# Swapping side chains on a nanobody for a TfoX domain protein

The target is a bacterial TfoX N-terminal domain-containing protein.

Target sequence: MIDPDRIARYERLVASNSNFELKGKNMLFTSVNGYMFSQLNKAGELGIRLSKEDGEEFIKTYQSSLFKSYGAVMRGYVVLPDSMLDNTALAAKFLQKSYEFVLSLPPK

Starting nanobody, numbered sequentially along the chain: EVQLVESGGGLVQAGGSLRLSCAASGSISNIAGVGWYRQAPGKQRVVVASIYSSGLIVYSNSVKGRFTISRDNAKNTVYLQMNSLKPEDTAVYYCWLLQRGLPEYWGQGTQVTVSS

The two are predicted to dock like this:
Amino acid sequence: MIDPDRIARYERLVASNSNFELKGKNMLFTSVNGYMFSQLNKAGELGIRLSKEDGEEFIKTYQSSLFKSYGAVMRGYVVLPDSMLDNTALAAKFLQKSYEFVLSLPPK
Amino acid sequence: EVQLVESGGGLVQAGGSLRLSCAASGSISNIAGVGWYRQAPGKQRVVVASIYSSGLIVYSNSVKGRFTISRDNAKNTVYLQMNSLKPEDTAVYYCWLLQRGLPEYWGQGTQVTVSS
Repeated sequence: MIDPDRIARYERLVASNSNFELKGKNMLFTSVNGYMFSQLNKAGELGIRLSKEDGEEFIKTYQSSLFKSYGAVMRGYVVLPDSMLDNTALAAKFLQKSYEFVLSLPPK
Repeated sequence: EVQLVESGGGLVQAGGSLRLSCAASGSISNIAGVGWYRQAPGKQRVVVASIYSSGLIVYSNSVKGRFTISRDNAKNTVYLQMNSLKPEDTAVYYCWLLQRGLPEYWGQGTQVTVSS
């Protein structure tokens, strides 16, 4: 079971932009144009989808890692570190970057 | 601007019940979540129960089965029914409102004290 405080922090982050909407019940996520761009996994980690280049730079810069869900690595997703989740402005910047990345993809 | 007014706190013996109310007024739109947090002496403020716009209702493990959150959208009011109260439930309880694209709002808090 995901820590209720984690869910609240994720909701606050998603609410930073009126265009973002938190979806799901058992697995919470955000999506646009048929593409998921963030997810809170059962371990309480937040994953965001970035381009390959941005994801590699993110992992290097913030000492992050590849995001897993249901025990499997999710392609294109990186873990948003706990320290960044406590910094809502910075986290919102990267969630916005993730949103813009998936918005650039062909609609499904 | 939104104002949150809490009521229903007080002193109660262990095993007892209290019902907290939070009336919201002002320009309320695009709600992402509503809920209750609490802060015990010397502790951080933590979520107790929340209702999100998706319909998801979440309880902390320490209150699950004893507390019930509900809302009356017509009255812009959120409730917390607290049953089987324990001394460890003693805290200041804060109403919380989250709107998309706007800062979150907090009530002033209402004290709940559970004596053994």

Every structure and outcome here is a computer model's prediction, not a laboratory measurement.

## Lysine in place of Arg100

Does it matter which positive side chain sits at this spot in the nanobody's CDR3 loop? The lysine mutant comes out about level in the prediction, so the starting design remains the current lead. Both residues rest against the target's Ser18, suggesting that arginine offers nothing special here.

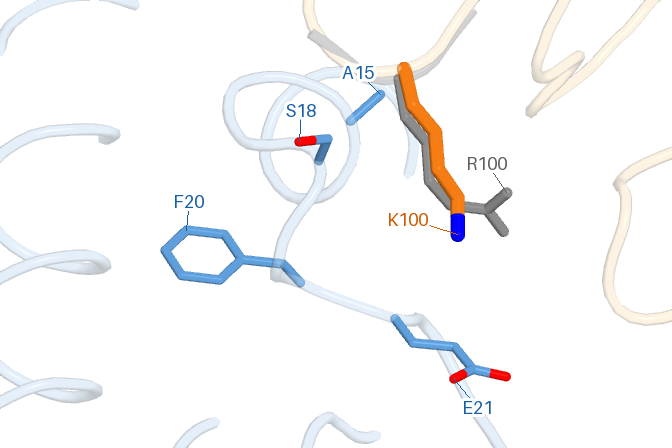
Lysine (orange) in place of Arg100 (gray), with target residues Ala15, Ser18, Phe20 and Glu21 in blue. Dashes in these pictures mark polar contacts in a single prediction; a bond that most other predictions lack is treated as absent in the text.

## Tryptophan in place of Leu98

What does a double ring do in CDR3? It puts the mutant far behind. Leucine fits against Glu11, Arg12 and Ala15 on a target helix, while the tryptophan version cannot be placed reliably. The ring is probably too bulky for that space.

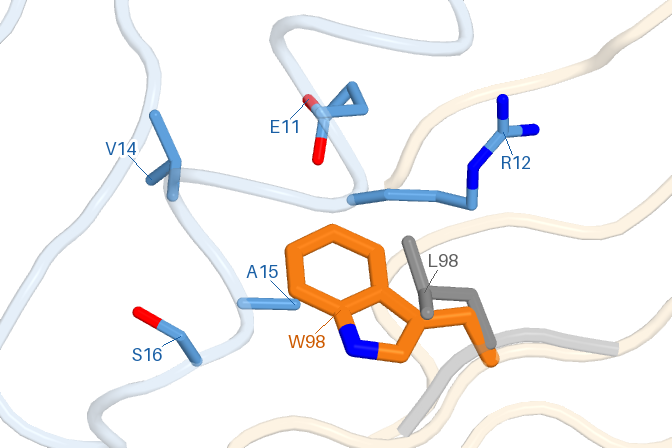
Tryptophan in place of Leu98, overlaid on the earlier pose beside target Glu11, Arg12 and Ala15.

## Asparagine in place of Arg100, leucine in place of Gly101

How do these neighboring CDR3 swaps fare? They come out far behind, with no dependable placement on the target. In the current lead, Arg100 meets target Ser18, and Gly101 makes a backbone-to-backbone hydrogen bond with target Ala15. That close approach may need glycine, though either swap could be responsible.

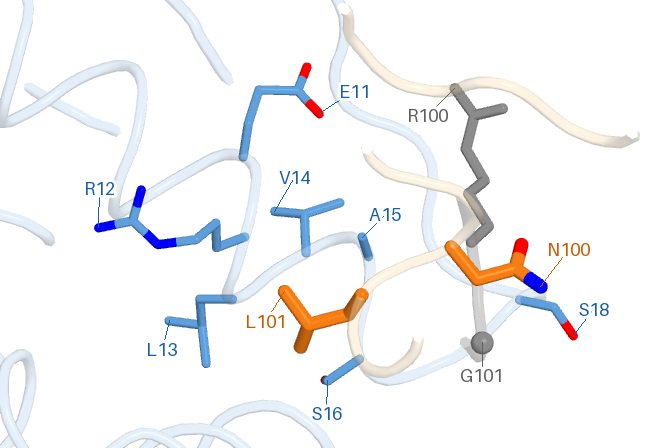
Asparagine and leucine in place of Arg100 and Gly101, overlaid on the earlier pose near target Ala15, Ser16 and Ser18.

## Tyrosine in place of Leu56

Does CDR2 take a polar aromatic ring here? The prediction puts this mutant far behind. Leu56 makes a hydrophobic contact with the target's Leu28, and with tyrosine the whole arrangement becomes uncertain. Its size and hydroxyl may both suit that greasy spot poorly.

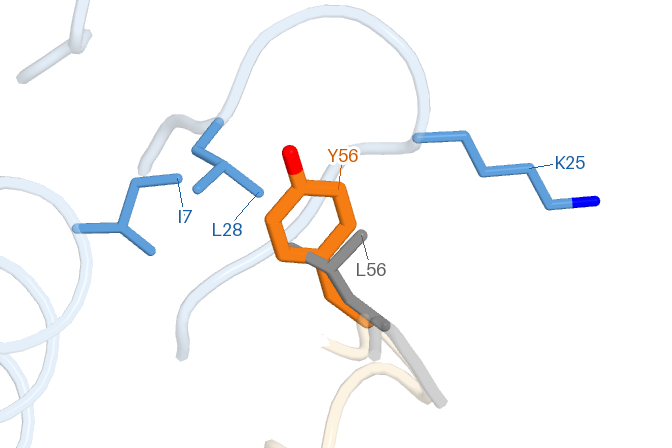
Tyrosine in place of Leu56, with target Ile7, Lys25 and Leu28.

## Phenylalanine in place of Tyr52, alanine in place of Trp96

What if two aromatic residues are trimmed together? The mutant lands far behind and finds no convincing fit. Tyr52 in CDR2 lies against target Ile7 and Glu11, whereas Trp96 in CDR3 only grazes target Arg12. The tryptophan might support the nanobody's own structure, but the contacts do not identify the cause.

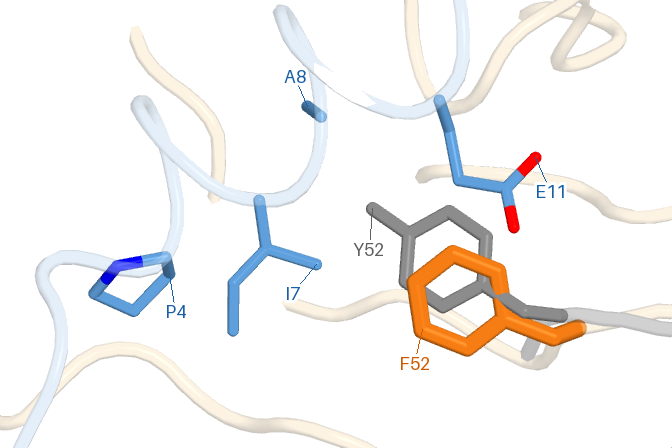
Phenylalanine in place of Tyr52, overlaid on the earlier pose near target Ile7, Ala8 and Glu11.

## Phenylalanine in place of Tyr59, glutamine in place of Gly101

What comes of removing a hydroxyl in CDR2 and adding a side chain in CDR3? This pair also falls far behind, its position on the target unresolved. Tyr59 merely brushes target Pro4, so disturbing Gly101's backbone bond to target Ala15 is a plausible cause, though an unproven one.

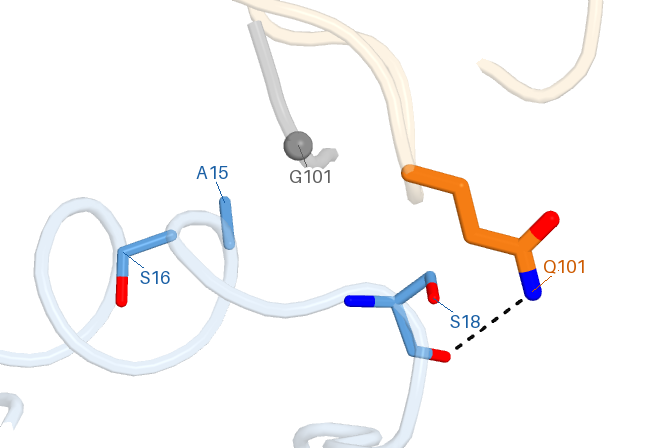
Glutamine in place of Gly101, with target Ala15, Ser16 and Ser18.

## Proline in place of Val58, valine in place of Leu98

Can two hydrophobic residues change shape at once? The result comes out far behind, with no trustworthy model of the complex. Val58 in CDR2 covers target Pro4 and Ile7, and Leu98 sits farther along the same helix. Proline may distort the backbone, or valine may fall short of leucine's reach.

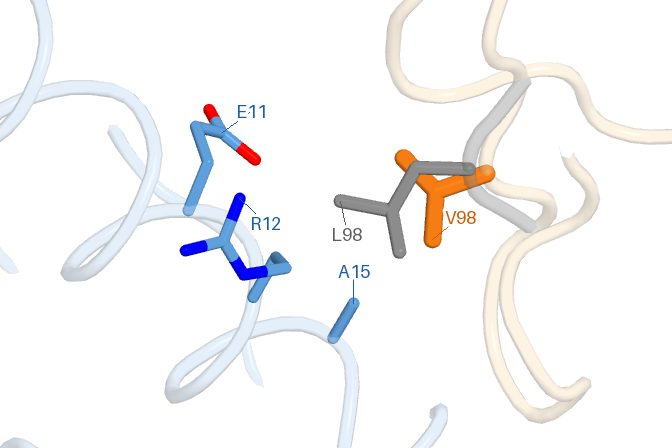
Valine in place of Leu98, overlaid on the earlier pose beside target Glu11, Arg12 and Ala15.

## Glutamine in place of Glu104

What happens when CDR3 loses a negative charge? The mutant roughly ties, and the swap is not kept. Glutamate's salt bridge to target Arg12 dwindles to a glancing touch, and the nanobody's Leu98 loses its contact with target Glu11. The salt bridge apparently counts for less than one might expect.

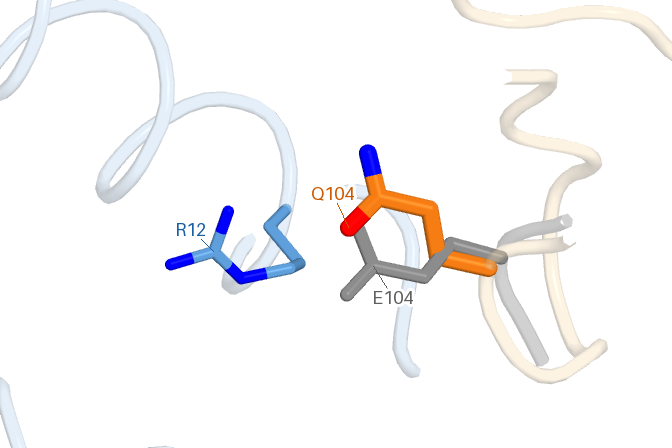
Glutamine in place of Glu104, with target Arg12.

## Glycine in place of Ala32, threonine in place of Tyr52

How do smaller residues in CDR1 and CDR2 perform? They come out ahead in the prediction, and this mutant becomes the current lead. Ala32 skims target Glu11 and Ala15, while glycine skims only Glu11. Position 52 keeps its contact with target Glu11 and trades Ile7 for Leu22.

Nearby, the nanobody's Ser54 now meets target Lys23 and hydrogen-bonds to the backbone of Gly24. Less bulk may let CDR2 settle against this target loop, although neither swap can take the credit alone.

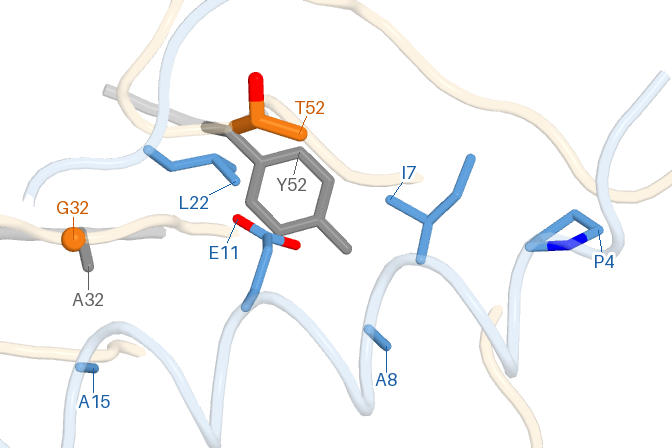
Glycine and threonine in place of Ala32 and Tyr52, with target Ile7, Glu11, Ala15 and Leu22.

## Leucine in place of Gly32

Is there room for a larger residue at that CDR1 position? Leucine comes out far behind. Glycine only just reaches target Glu11, yet replacing it leaves no reliable fit. Since alanine and glycine both allow a complex, the space probably admits only small residues.

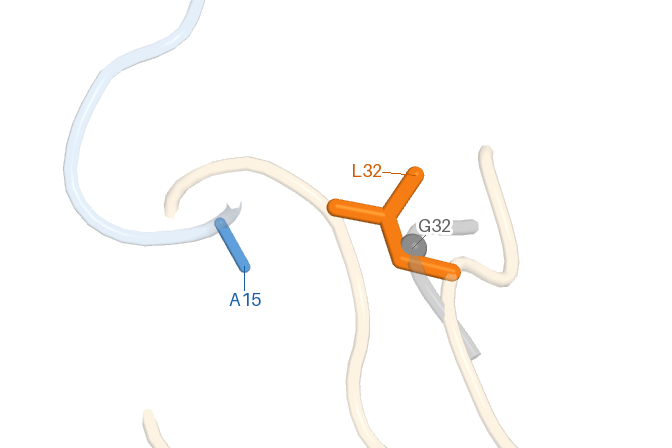
Leucine in place of Gly32, with target Ala15.

## Asparagine in place of Ser54

What about an amide instead of a hydroxyl in CDR2? This mutant moves ahead and takes over as the current lead. Asparagine preserves the hydrogen bond to the target's Gly24 backbone and leans on Leu22 instead of Lys23. Its extra length may suit the loop better, even though the nanobody's Arg100 loses a contact with target Glu21.

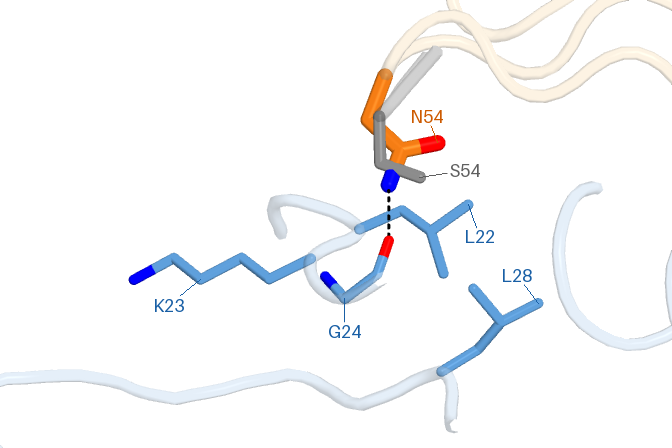
Asparagine in place of Ser54, with target Leu22, Lys23 and Gly24.

## Tyrosine in place of Arg100

How does an aromatic ring compare with CDR3's arginine? Tyrosine comes out ahead and is carried forward. Where arginine rests on target Ser18, tyrosine lies against Glu11, Val14, Ala15 and Phe20 and hydrogen-bonds to Glu11. The nanobody's Thr52 gives up its own contact with that glutamate. A ring with a polar tip seems well matched to a hydrophobic patch with an acidic edge.

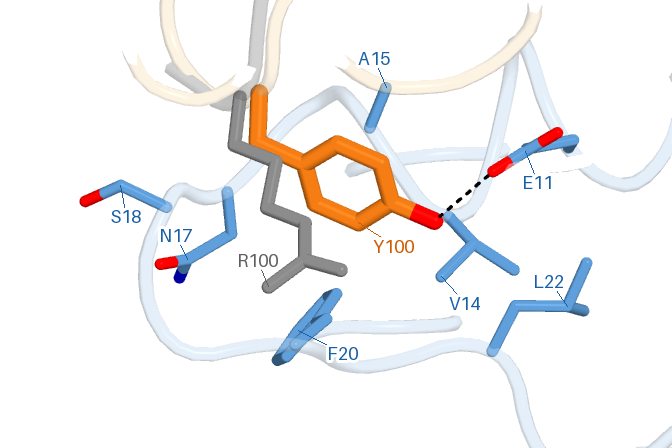
Tyrosine in place of Arg100, with target Glu11, Val14, Ala15, Ser18 and Phe20.

## Serine in place of Leu56

Would a small polar residue suit this CDR2 position? Serine comes out behind the current lead. Leucine's packing against target Leu28 gives way to faint contacts with Lys25 and Leu28, and the nanobody's Glu104 loses its packing against target Arg12. The missing hydrophobic surface is the likely cost.

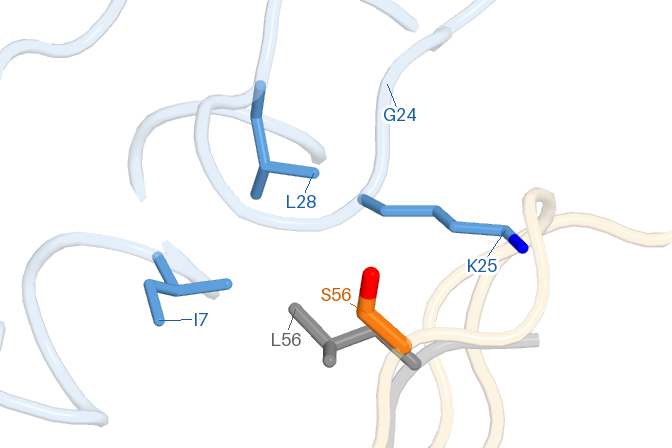
Serine in place of Leu56, with target Ile7, Gly24, Lys25 and Leu28.

## Phenylalanine in place of Leu56

And a larger, purely hydrophobic residue? Phenylalanine also finishes behind. It retains the contact with target Leu28 and adds Ile7, so the contacts alone do not explain the result. Touching more of the target does not guarantee a better prediction.

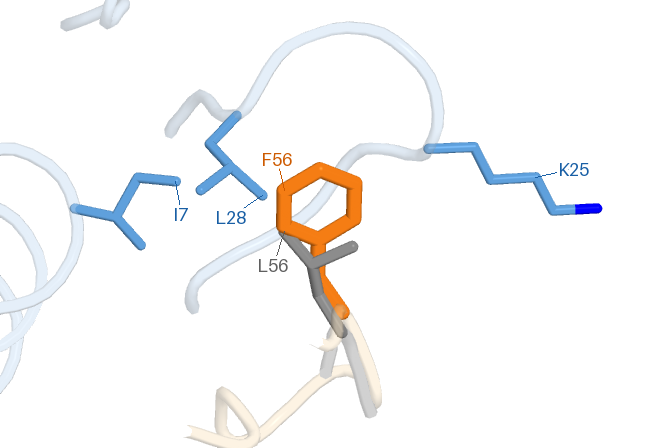
Phenylalanine in place of Leu56, with target Ile7, Lys25 and Leu28.

## Tyrosine in place of Asn54

What does a ring do at position 54 of CDR2? The mutant drops far behind. Asparagine touches target Leu22 and bonds to the Gly24 backbone, whereas tyrosine leaves the docking in doubt. Serine makes that bond too, which suggests the site calls for a compact polar residue.

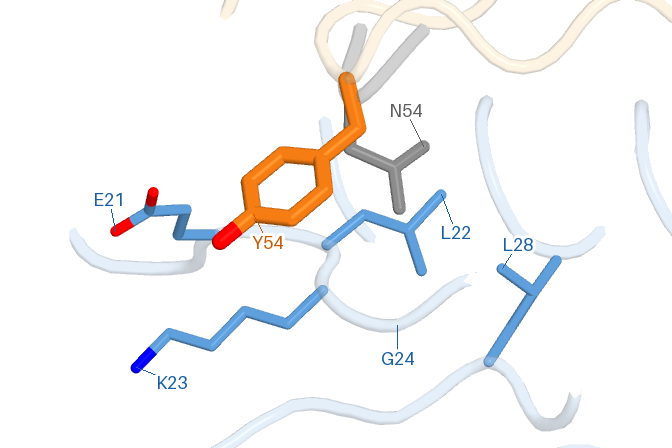
Tyrosine in place of Asn54, with target Leu22, Lys23 and Gly24.

## Lysine in place of Tyr100

How does lysine fare now that tyrosine is the comparison? It comes out behind. Lysine contacts target Ala15 and Ser18 and hydrogen-bonds to the Phe20 backbone, while the nanobody's Trp96 gains a contact with target Arg12. These apparently cannot make up for tyrosine's broader packing and its bond to target Glu11.

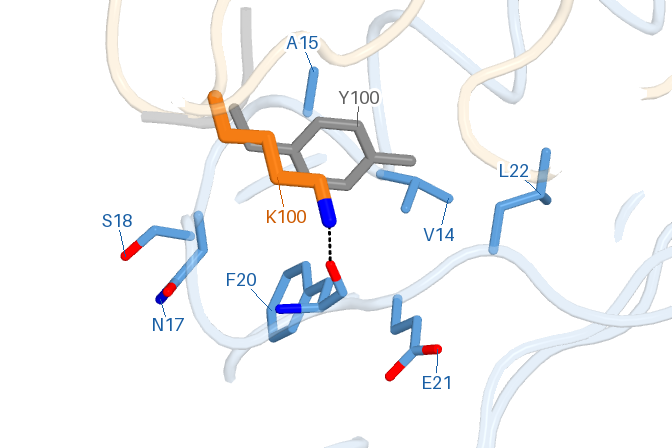
Lysine in place of Tyr100, with target Val14, Ala15, Ser18 and Phe20.

## Threonine in place of Leu56, isoleucine in place of Tyr100

What if both positions take side chains that branch near the backbone? The pair ends up far behind. Threonine only brushes target Gly24 and Leu28, and isoleucine meets Ser18 instead of tyrosine's patch. The nanobody's Ser53 also loses a hydrogen bond to target Glu11.

Its Thr52 and Trp96 gain contacts with target Glu11 and Arg12, respectively, seemingly too little to compensate. Both swaps may contribute to the decline.

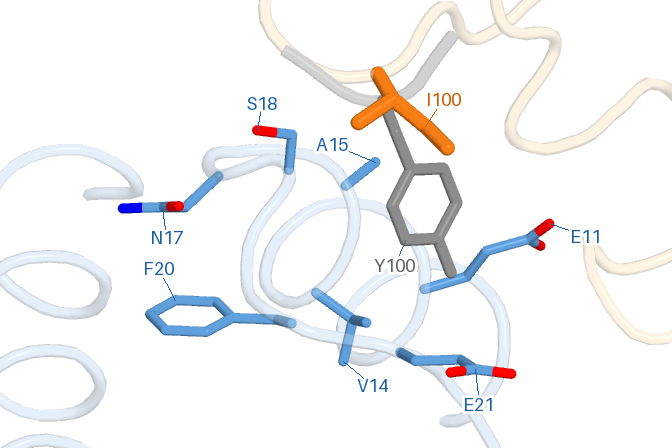
Isoleucine in place of Tyr100, with target Glu11, Val14, Ser18 and Phe20.

## The final design

The best design carries glycine in place of Ala32, threonine in place of Tyr52, asparagine in place of Ser54 and tyrosine in place of Arg100. It comes out far ahead of the starting nanobody, and its interface is predicted with moderate confidence.

Final sequence: EVQLVESGGGLVQAGGSLRLSCAASGSISNIGGVGWYRQAPGKQRVVVASITSNGLIVYSNSVKGRFTISRDNAKNTVYLQMNSLKPEDTAVYYCWLLQYGLPEYWGQGTQVTVSS

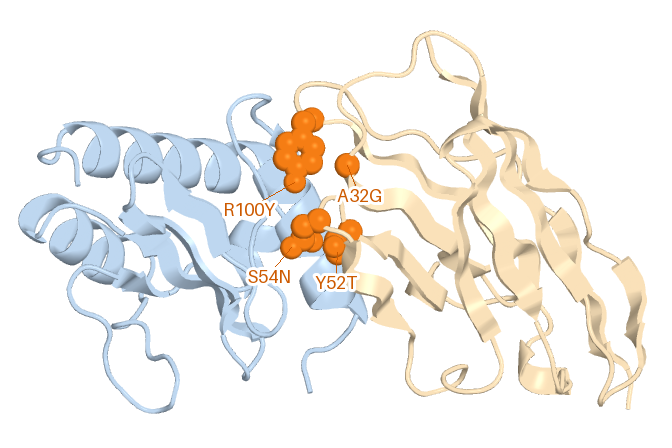
The final complex, with the target pale blue, the nanobody pale orange and the changed side chains as orange spheres.

## What this target wants from a binder

The predictions favor a binder that covers both the target helix from Pro4 to Ser16 and the loop that follows it.

In CDR3, they favor tyrosine at 100, whose ring covers target Val14, Ala15 and Phe20 while the residue bonds to Glu11. Beside it, the medium-sized Leu98 fits against the helix, and Gly101 bonds backbone to backbone with target Ala15. Glu104 pairs with target Arg12, though neutral glutamine does about as well in the starting design.

In CDR2, they favor a compact polar residue at 54, preferably asparagine, to bond to the target's Gly24 backbone. Leucine at 56 suits target Leu28 better than any alternative tried. Thr52, which rests on target Leu22, is favored jointly with Gly32 in CDR1. Ser53 bonds to target Glu11, and Val58 covers target Pro4 and Ile7. From the framework, Tyr37 bonds to target Arg12 and Val47 meets target Pro4 and Asp5, though no swap tests either.

The predictions chiefly warn against bulk at binder positions 32, 54 and 98, against aromatic or small polar residues at 56, and against giving up Tyr100. Replacing Val58, Trp96 or Gly101 also looks risky, but that evidence comes only from paired swaps.